The target is a four-helix bundle protein from Xanthomonadales, possibly a single domain of it.

Target sequence: MERSLVYAKSVVWAKSMRLAQLVLLLSRRLPRDERFGIRSQLTRAATSVPSNIAEGWVRESRREKVQFLAIAHGSLAELHTQLLLCCRIQWLDPQETEPAFALADEIGRMLTALRRKWSTSEKAGTEPDPPPPSTRLPASTDE

The binder is an antibody Fv, with heavy (HC) and light (LC) chains each numbered sequentially.

Starting design: VH: QVQLVQSGAEVKKPGASVKVSCKASGYTFTTYSIHWVRQAPGQGLEWMGYIHAYFDAIKYNEKFRGKATMTSDTSASTAYMELSSLRSDDTAVYYCARAAADSLALAYWGQGTTVTVSS VL: DIVMTQSPSTLSASVGDRVTITCKASQDINFFLAWYQQKPGKAPKLLISDATTLQSGVPSRFSGSGSGTEFTLTISSLQPDDFATYFCQQSYDLPYTFGQGTKLEIK

Folding the sequences together gives this model.
Amino acid sequence: MERSLVYAKSVVWAKSMRLAQLVLLLSRRLPRDERFGIRSQLTRAATSVPSNIAEGWVRESRREKVQFLAIAHGSLAELHTQLLLCCRIQWLDPQETEPAFALADEIGRMLTALRRKWSTSEKAGTEPDPPPPSTRLPASTDE
Amino acid sequence: QVQLVQSGAEVKKPGASVKVSCKASGYTFTTYSIHWVRQAPGQGLEWMGYIHAYFDAIKYNEKFRGKATMTSDTSASTAYMELSSLRSDDTAVYYCARAAADSLALAYWGQGTTVTVSS
Amino acid sequence: DIVMTQSPSTLSASVGDRVTITCKASQDINFFLAWYQQKPGKAPKLLISDATTLQSGVPSRFSGSGSGTEFTLTISSLQPDDFATYFCQQSYDLPYTFGQGTKLEIK
Repeated sequence: MERSLVYAKSVVWAKSMRLAQLVLLLSRRLPRDERFGIRSQLTRAATSVPSNIAEGWVRESRREKVQFLAIAHGSLAELHTQLLLCCRIQWLDPQETEPAFALADEIGRMLTALRRKWSTSEKAGTEPDPPPPSTRLPASTDE
Repeated sequence: QVQLVQSGAEVKKPGASVKVSCKASGYTFTTYSIHWVRQAPGQGLEWMGYIHAYFDAIKYNEKFRGKATMTSDTSASTAYMELSSLRSDDTAVYYCARAAADSLALAYWGQGTTVTVSS
Repeated sequence: DIVMTQSPSTLSASVGDRVTITCKASQDINFFLAWYQQKPGKAPKLLISDATTLQSGVPSRFSGSGSGTEFTLTISSLQPDDFATYFCQQSYDLPYTFGQGTKLEIK
């Protein structure tokens, strides 16, 4: 259905849309009196990740592409932090957040690799390897 | 490769207690909950609860509150479930399980621990 | 608690048949539905997560469909290895609950 949209074919965009979906569903469990607080910030950060990935994909210059991917990466870090806080204060059930943490970690590695590739390719013509997939909570996992 | 290895079968008399262990390997133990699922002979599957070691979070299915006690030892990468005041209807296979990386579905299962309660 | 109702409870079929097992939730569970296969004396094996996502190593003859309250597991061409008991399970809300199971038997 979105066959004409170039960013809809990317793995990183698809995973970020999945992450946003999961976080929006999780946000409904937060206290209603946080509507303008953490709940609002969480949903804004979650939707910002795929939005900025899509924006970077359709921009014409590599500089702009990298810039929007950096914004997406920042929103991902914000989202990750807010999920962590919600679990620590028991507003969210930690086991329900496990897939969101795993996706956030994987998307973060993809964004790092894409930003390096597009910056490096302009100057060197050498293509860096994409990062391997990983699943983990906020601290890095050793495997 | 993620692996969950449970303690061996137990035969107990009514009124006793039993502690089942589940040793995890192949991932960082604190990053995922360990779930416990029971299956009585010839019956379906019942979710008993989970323990999440990083957040020190434990949730019980209300049916098993007071019967089951879940704990963990992070240094040994091991989850435990203790069943108290055993009755004959506690006879079952008890599984530990861990969710998949990208869903809440239980992708990794221990081999099961048969607990038999007989007089 | 969310009640998961499978049908049929027992299904007799021959190798090569197309079989369909259904699972109905007592409330909307979005896509939070898994399918498991269990053989006697063994732990359950995850086949499908999130209603439709086939797990690695599971043959492509297995497929899942549905959302909301009604879900279907389909085996397109039954093989001898597929005779087992199948369970659906919701992970939308605690306590997680399983369907009562569908025993798939050789005719």

The site is mostly helical. The HC loops cover target L84, C87 and the acid-rich stretch from D93 to P99. The LC loops reach that stretch too, and meet a face where target L22 and L25 lie between R18 and R29. All structures and binding effects described here are computed, not measured.

## Mutant 1: HC L104W, LC F31Y

HC L104, in CDR-H3, rests against target E96 and P99, while LC F31, in CDR-L1, covers target R18, Q21, L22 and L25. With HC L104W and LC F31Y, the predicted association seems to deteriorate sharply. No reliable bound structure emerges to explain why, and the start remains the working design.

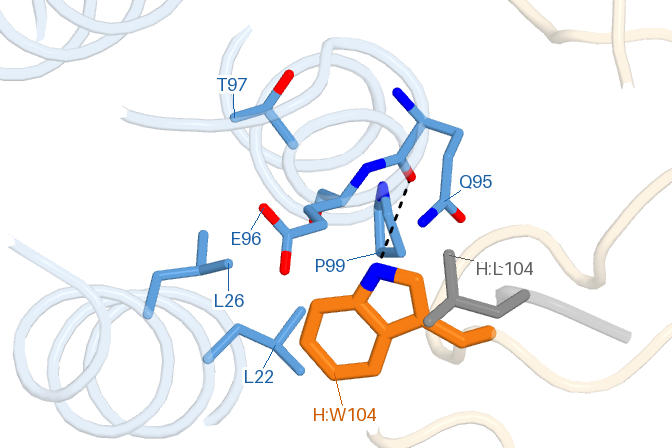
HC L104W near target Q95, E96 and P99, with the old side chain gray, the new one orange and target residues blue. These views use one predicted model apiece and draw its polar contacts as dashes; the text follows the consensus of the predictions, so the two can differ.

## Mutant 2: HC F55G, HC D102T

HC F55, in CDR-H2, sits on target L84, C87 and P94; HC D102, in CDR-H3, grazes target R18 and P99. In prediction, this variant looks like a far worse binder than the working design. Its placement is uncertain, but losing a ring from a hydrophobic patch is a plausible cost.

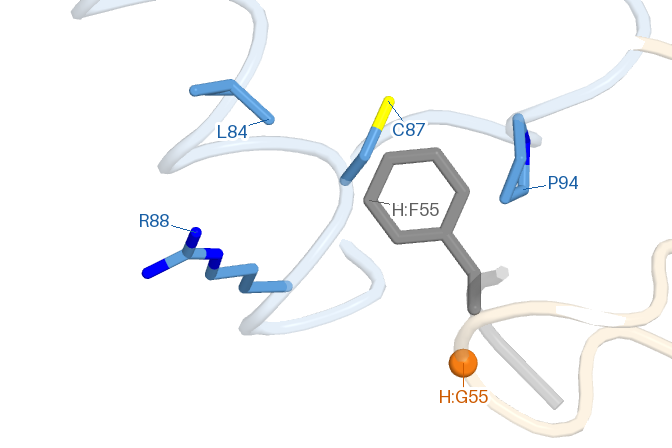
HC F55G laid onto the earlier pose, beside target L84, C87, R88 and P94.

## Mutant 3: LC D93S, LC Y96M

In CDR-L3, LC D93 forms a salt bridge with target R29 but lies near target E96, another acid. LC Y96 leans on and hydrogen-bonds to target Q95. These swaps probably leave the binder holding much more tightly, by prediction, and both enter the working design. Serine makes no lasting contact, and methionine only brushes Q95. Relief of charge repulsion may outweigh the lost bonds, though neither swap is tested alone.

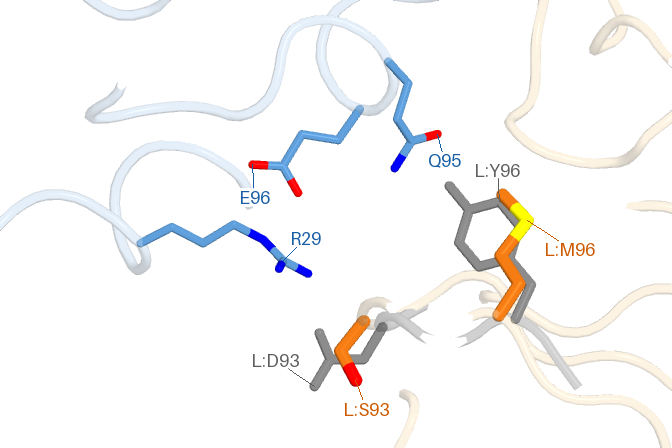
LC D93S and LC Y96M with target R29, Q95 and E96.

## Mutant 4: HC T31S, LC Y92N

HC T31, in CDR-H1, touches target L137; LC Y92, in CDR-L3, makes a backbone hydrogen bond to target R29. Should these swaps be adopted, the target is expected to be held about as tightly, and neither is kept. Serine skims target E98. Asparagine retains the R29 bond, presumably because a backbone bond needs no ring.

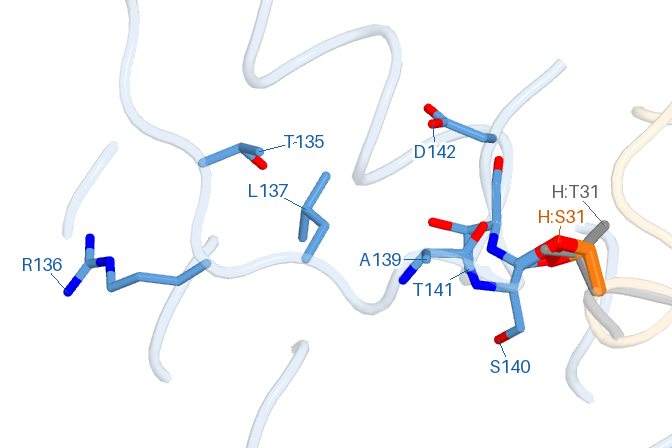
HC T31S near target R136, L137 and A139.

## Mutant 5: HC T31S, LC L94N

The swap beside target L137 returns, now with one at LC L94, a CDR-L3 residue lightly touching target D93 and Q95. In this mutant, modelled binding is roughly preserved, and the working design stands. Serine grazes target E98 and P138, and asparagine hydrogen-bonds to target D93. That bond may merely repay the cost of displacing water.

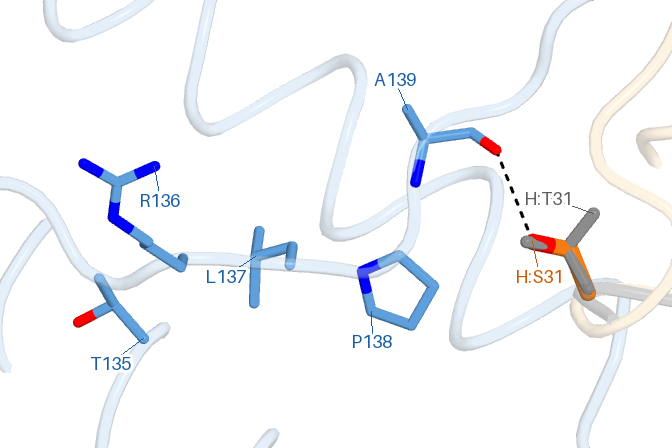
HC T31S beside target L137, P138 and A139.

## Mutant 6: HC Y54L, LC F31G

HC Y54, in CDR-H2, hydrogen-bonds to target R88 and lies along target P138, A139 and S140. LC F31 now covers target Q21 and L25. Once the swaps are introduced, the predicted interaction weakens, so both are dropped. Neither replacement keeps a steady contact, suggesting that one or both rings supply useful reach.

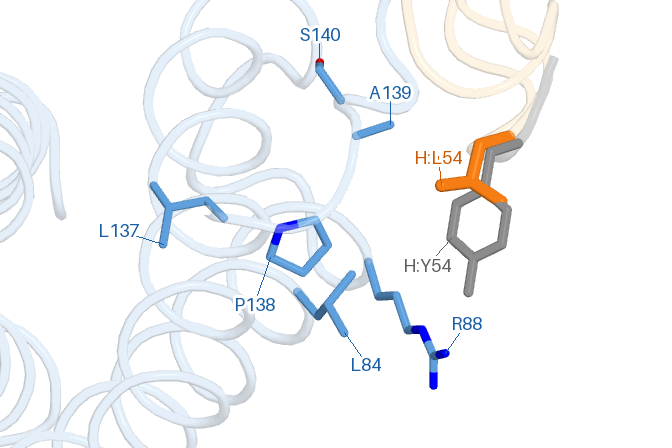
HC Y54L with target R88, P138, A139 and S140.

## Mutant 7: HC A99V, LC D50S

HC A99, in CDR-H3, just reaches target E98; LC D50, in CDR-L2, forms a salt bridge with target R18. With these swaps, the computed association seems to deteriorate, and neither stays. Valine presses against E98, and serine offers R18 only a hydrogen bond. Elsewhere, HC L104 gains target Q95 and HC F55 loses a contact with target R88. The lost charge pairing may outweigh the added packing.

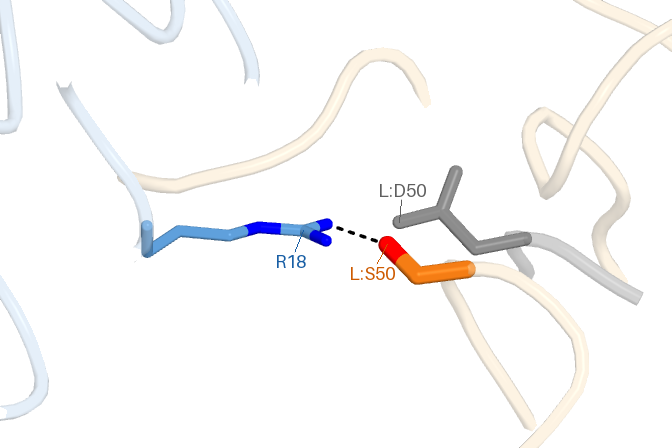
LC D50S beside target R18.

## Mutant 8: HC F55I, LC S93N

HC F55 lies against target L84, C87, R88 and P94, whereas LC S93 has no regular partner. The modelled variant looks like a much worse binder than the working design. No trustworthy pose results; perhaps branched isoleucine, although hydrophobic, cannot stand in for a flat ring.

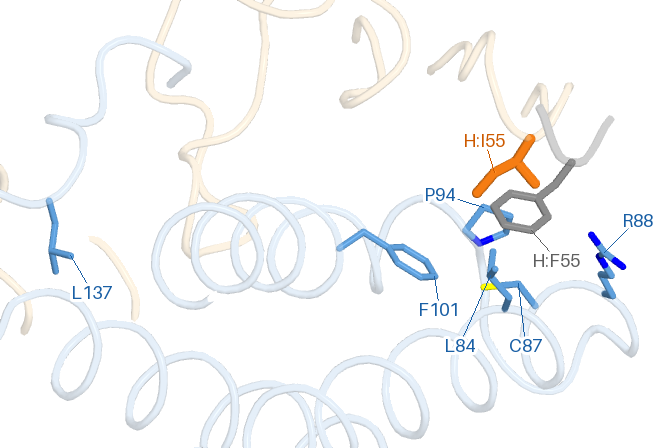
HC F55I among target L84, C87, R88 and P94.

## Mutant 9: HC S103T, LC Y92F

HC S103, in CDR-H3, brushes target P99, and LC Y92 has its backbone bond to target R29. These swaps probably leave predicted binding about as tight, and are not carried forward. Threonine grazes target R18 and P99, while phenylalanine keeps the bond, so the tyrosine hydroxyl appears dispensable.

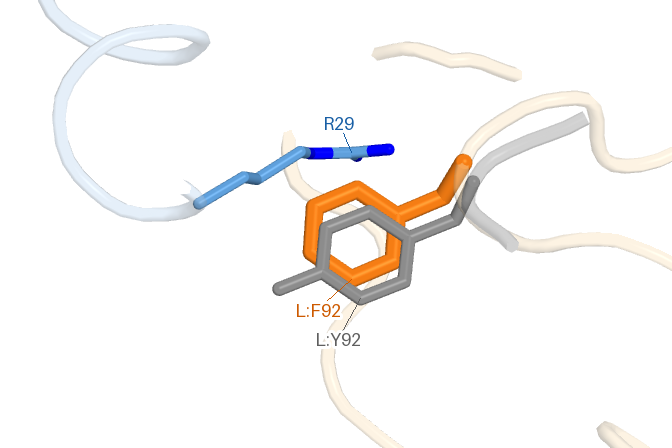
LC Y92F beside target R29.

## Mutant 10: HC F55T, HC A99F

HC F55 covers the patch around target L84 and P94, and HC A99 scarcely meets target E98. Should this pair be adopted, the target is predicted to be held far more weakly, so it is set aside. The binder cannot be placed with confidence. Lost packing at HC 55, crowding at HC 99, or both could be responsible.

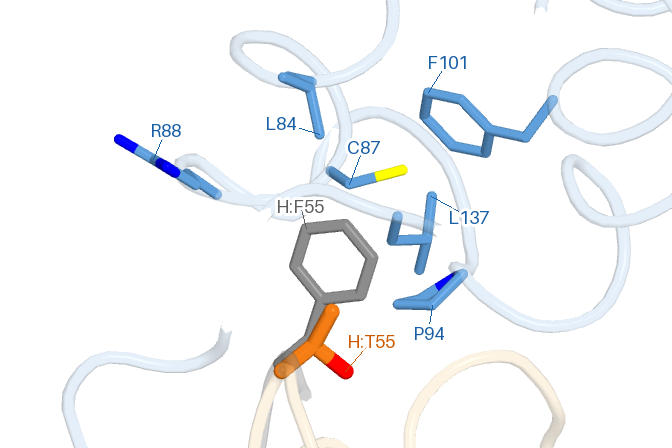
HC F55T laid onto the earlier pose, with target L84, C87, R88 and P94.

## Mutant 11: HC H52I, HC Y54I

In CDR-H2, HC H52 rests on target P94, while HC Y54 engages target R88 and the P138 to S140 loop. In this mutant, predicted binding is greatly diminished, and the working design stands. HC I52 only skims target P94 and E98, and HC I54 has no stable contact. HC F55 also loses R88, although HC L104 gains target Q95. The isoleucines likely loosen the fit of CDR-H2.

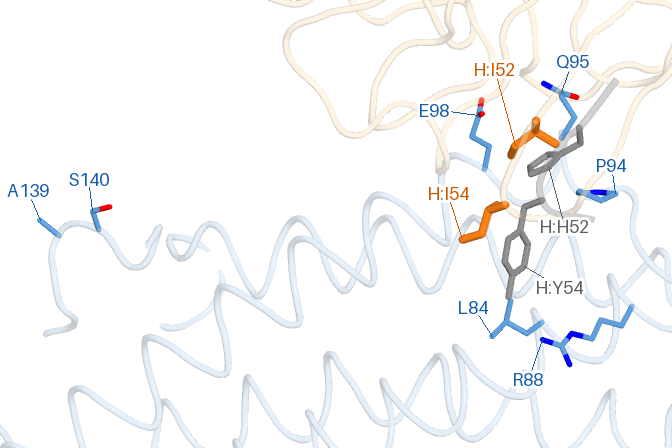
HC H52I and HC Y54I with target R88, P94, E98, A139 and S140.

## Mutant 12: HC A101R, LC N30I

HC A101, in CDR-H3, lightly touches target E98, P99 and A102; LC N30, in CDR-L1, grazes target L25. Once these swaps are introduced, the modelled interaction strengthens, and both join the working design. Arginine forms a salt bridge with target E106, isoleucine settles against L25, and LC L94 now rests on target D93. Both swaps suit their partners chemically, so either may contribute.

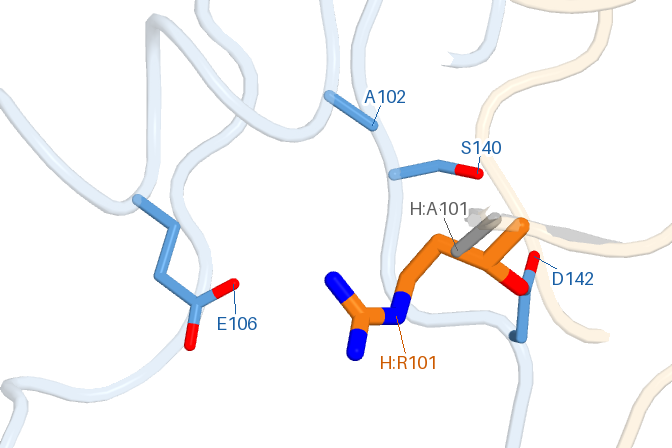
HC A101R with target A102 and E106.

## Mutant 13: HC L104G, LC Y92K

HC L104 sits against target E96 and P99, and LC Y92 bonds through its backbone to target R29. With these swaps, the predicted association seems to deteriorate greatly, and neither is kept. Glycine hardly reaches P99. Lysine retains the bond but puts positive charge beside R29, and HC R101 now lies near target R109. Lost packing and repulsion plausibly combine.

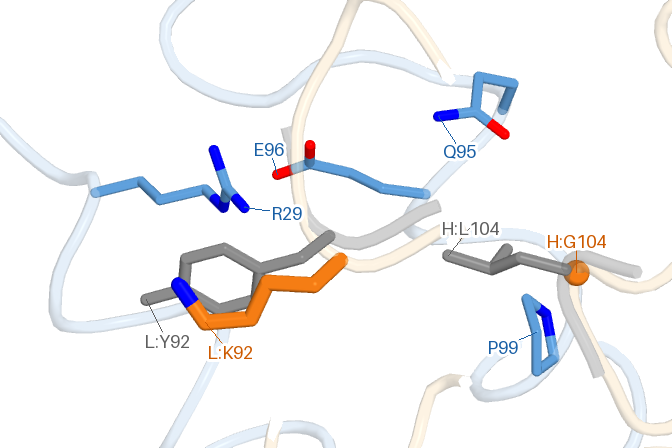
HC L104G and LC Y92K with target R29, E96 and P99.

## Mutant 14: LC F32S, LC L94D

LC F32, in CDR-L1, contacts target L25, and LC L94 rests on target D93. The computed variant looks like a far worse binder than the working design. Serine loses hold of L25, while aspartate sits near target D93 and E96. Both the missing ring and the meeting of acids are likely costs.

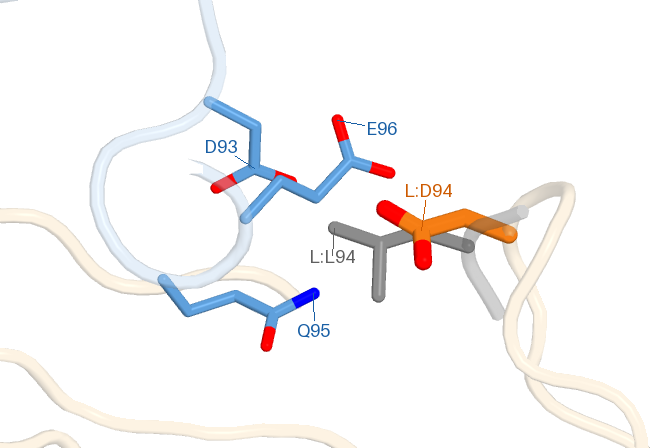
LC L94D near target D93, Q95 and E96.

## What the target wants

The best design is mutant 12, carrying HC A101R with LC N30I, D93S and Y96M. It is predicted to bind far better than the start, with moderate confidence in its interface.

Final design: VH: QVQLVQSGAEVKKPGASVKVSCKASGYTFTTYSIHWVRQAPGQGLEWMGYIHAYFDAIKYNEKFRGKATMTSDTSASTAYMELSSLRSDDTAVYYCARAARDSLALAYWGQGTTVTVSS VL: DIVMTQSPSTLSASVGDRVTITCKASQDIIFFLAWYQQKPGKAPKLLISDATTLQSGVPSRFSGSGSGTEFTLTISSLQPDDFATYFCQQSYSLPMTFGQGTKLEIK

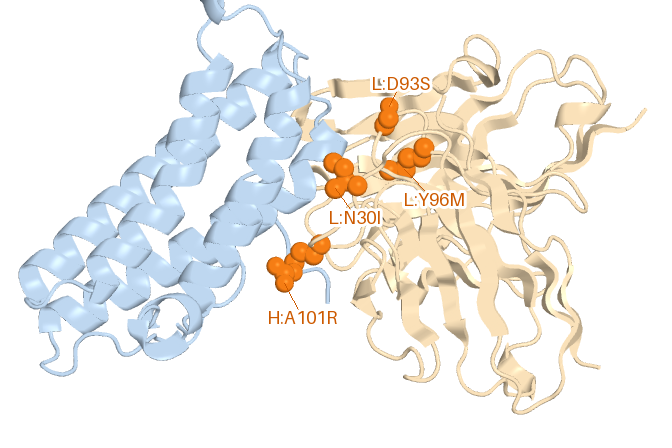
The final complex, with the target pale blue, the binder pale orange and side chains that differ from the start as orange spheres.

Because every mutant pairs two swaps, preferences at single positions are inferences. The predictions favor rings in CDR-H2: HC F55 on target L84, C87, R88 and P94, with HC H52 and Y54 alongside. They also favor hydrophobic LC I30, F31 and F32 around target L25, and leucine at HC 104 against target E96 and P99. HC Y32 and S33 meet target E98, and HC H35 and Y50 meet target Q95, but these go untested.

Among charges, the predictions favor HC R101 facing target E106 and LC D50 facing target R18; HC K59 also pairs with target D93. In CDR-L3, they favor neutral LC S93 together with M96, and tolerate asparagine or phenylalanine at LC 92. They disfavor variants that strip away the CDR-H2 or CDR-L1 rings, enlarge HC A99, greatly resize HC L104, or put acid near target D93 and E96 or positive charge beside target R29.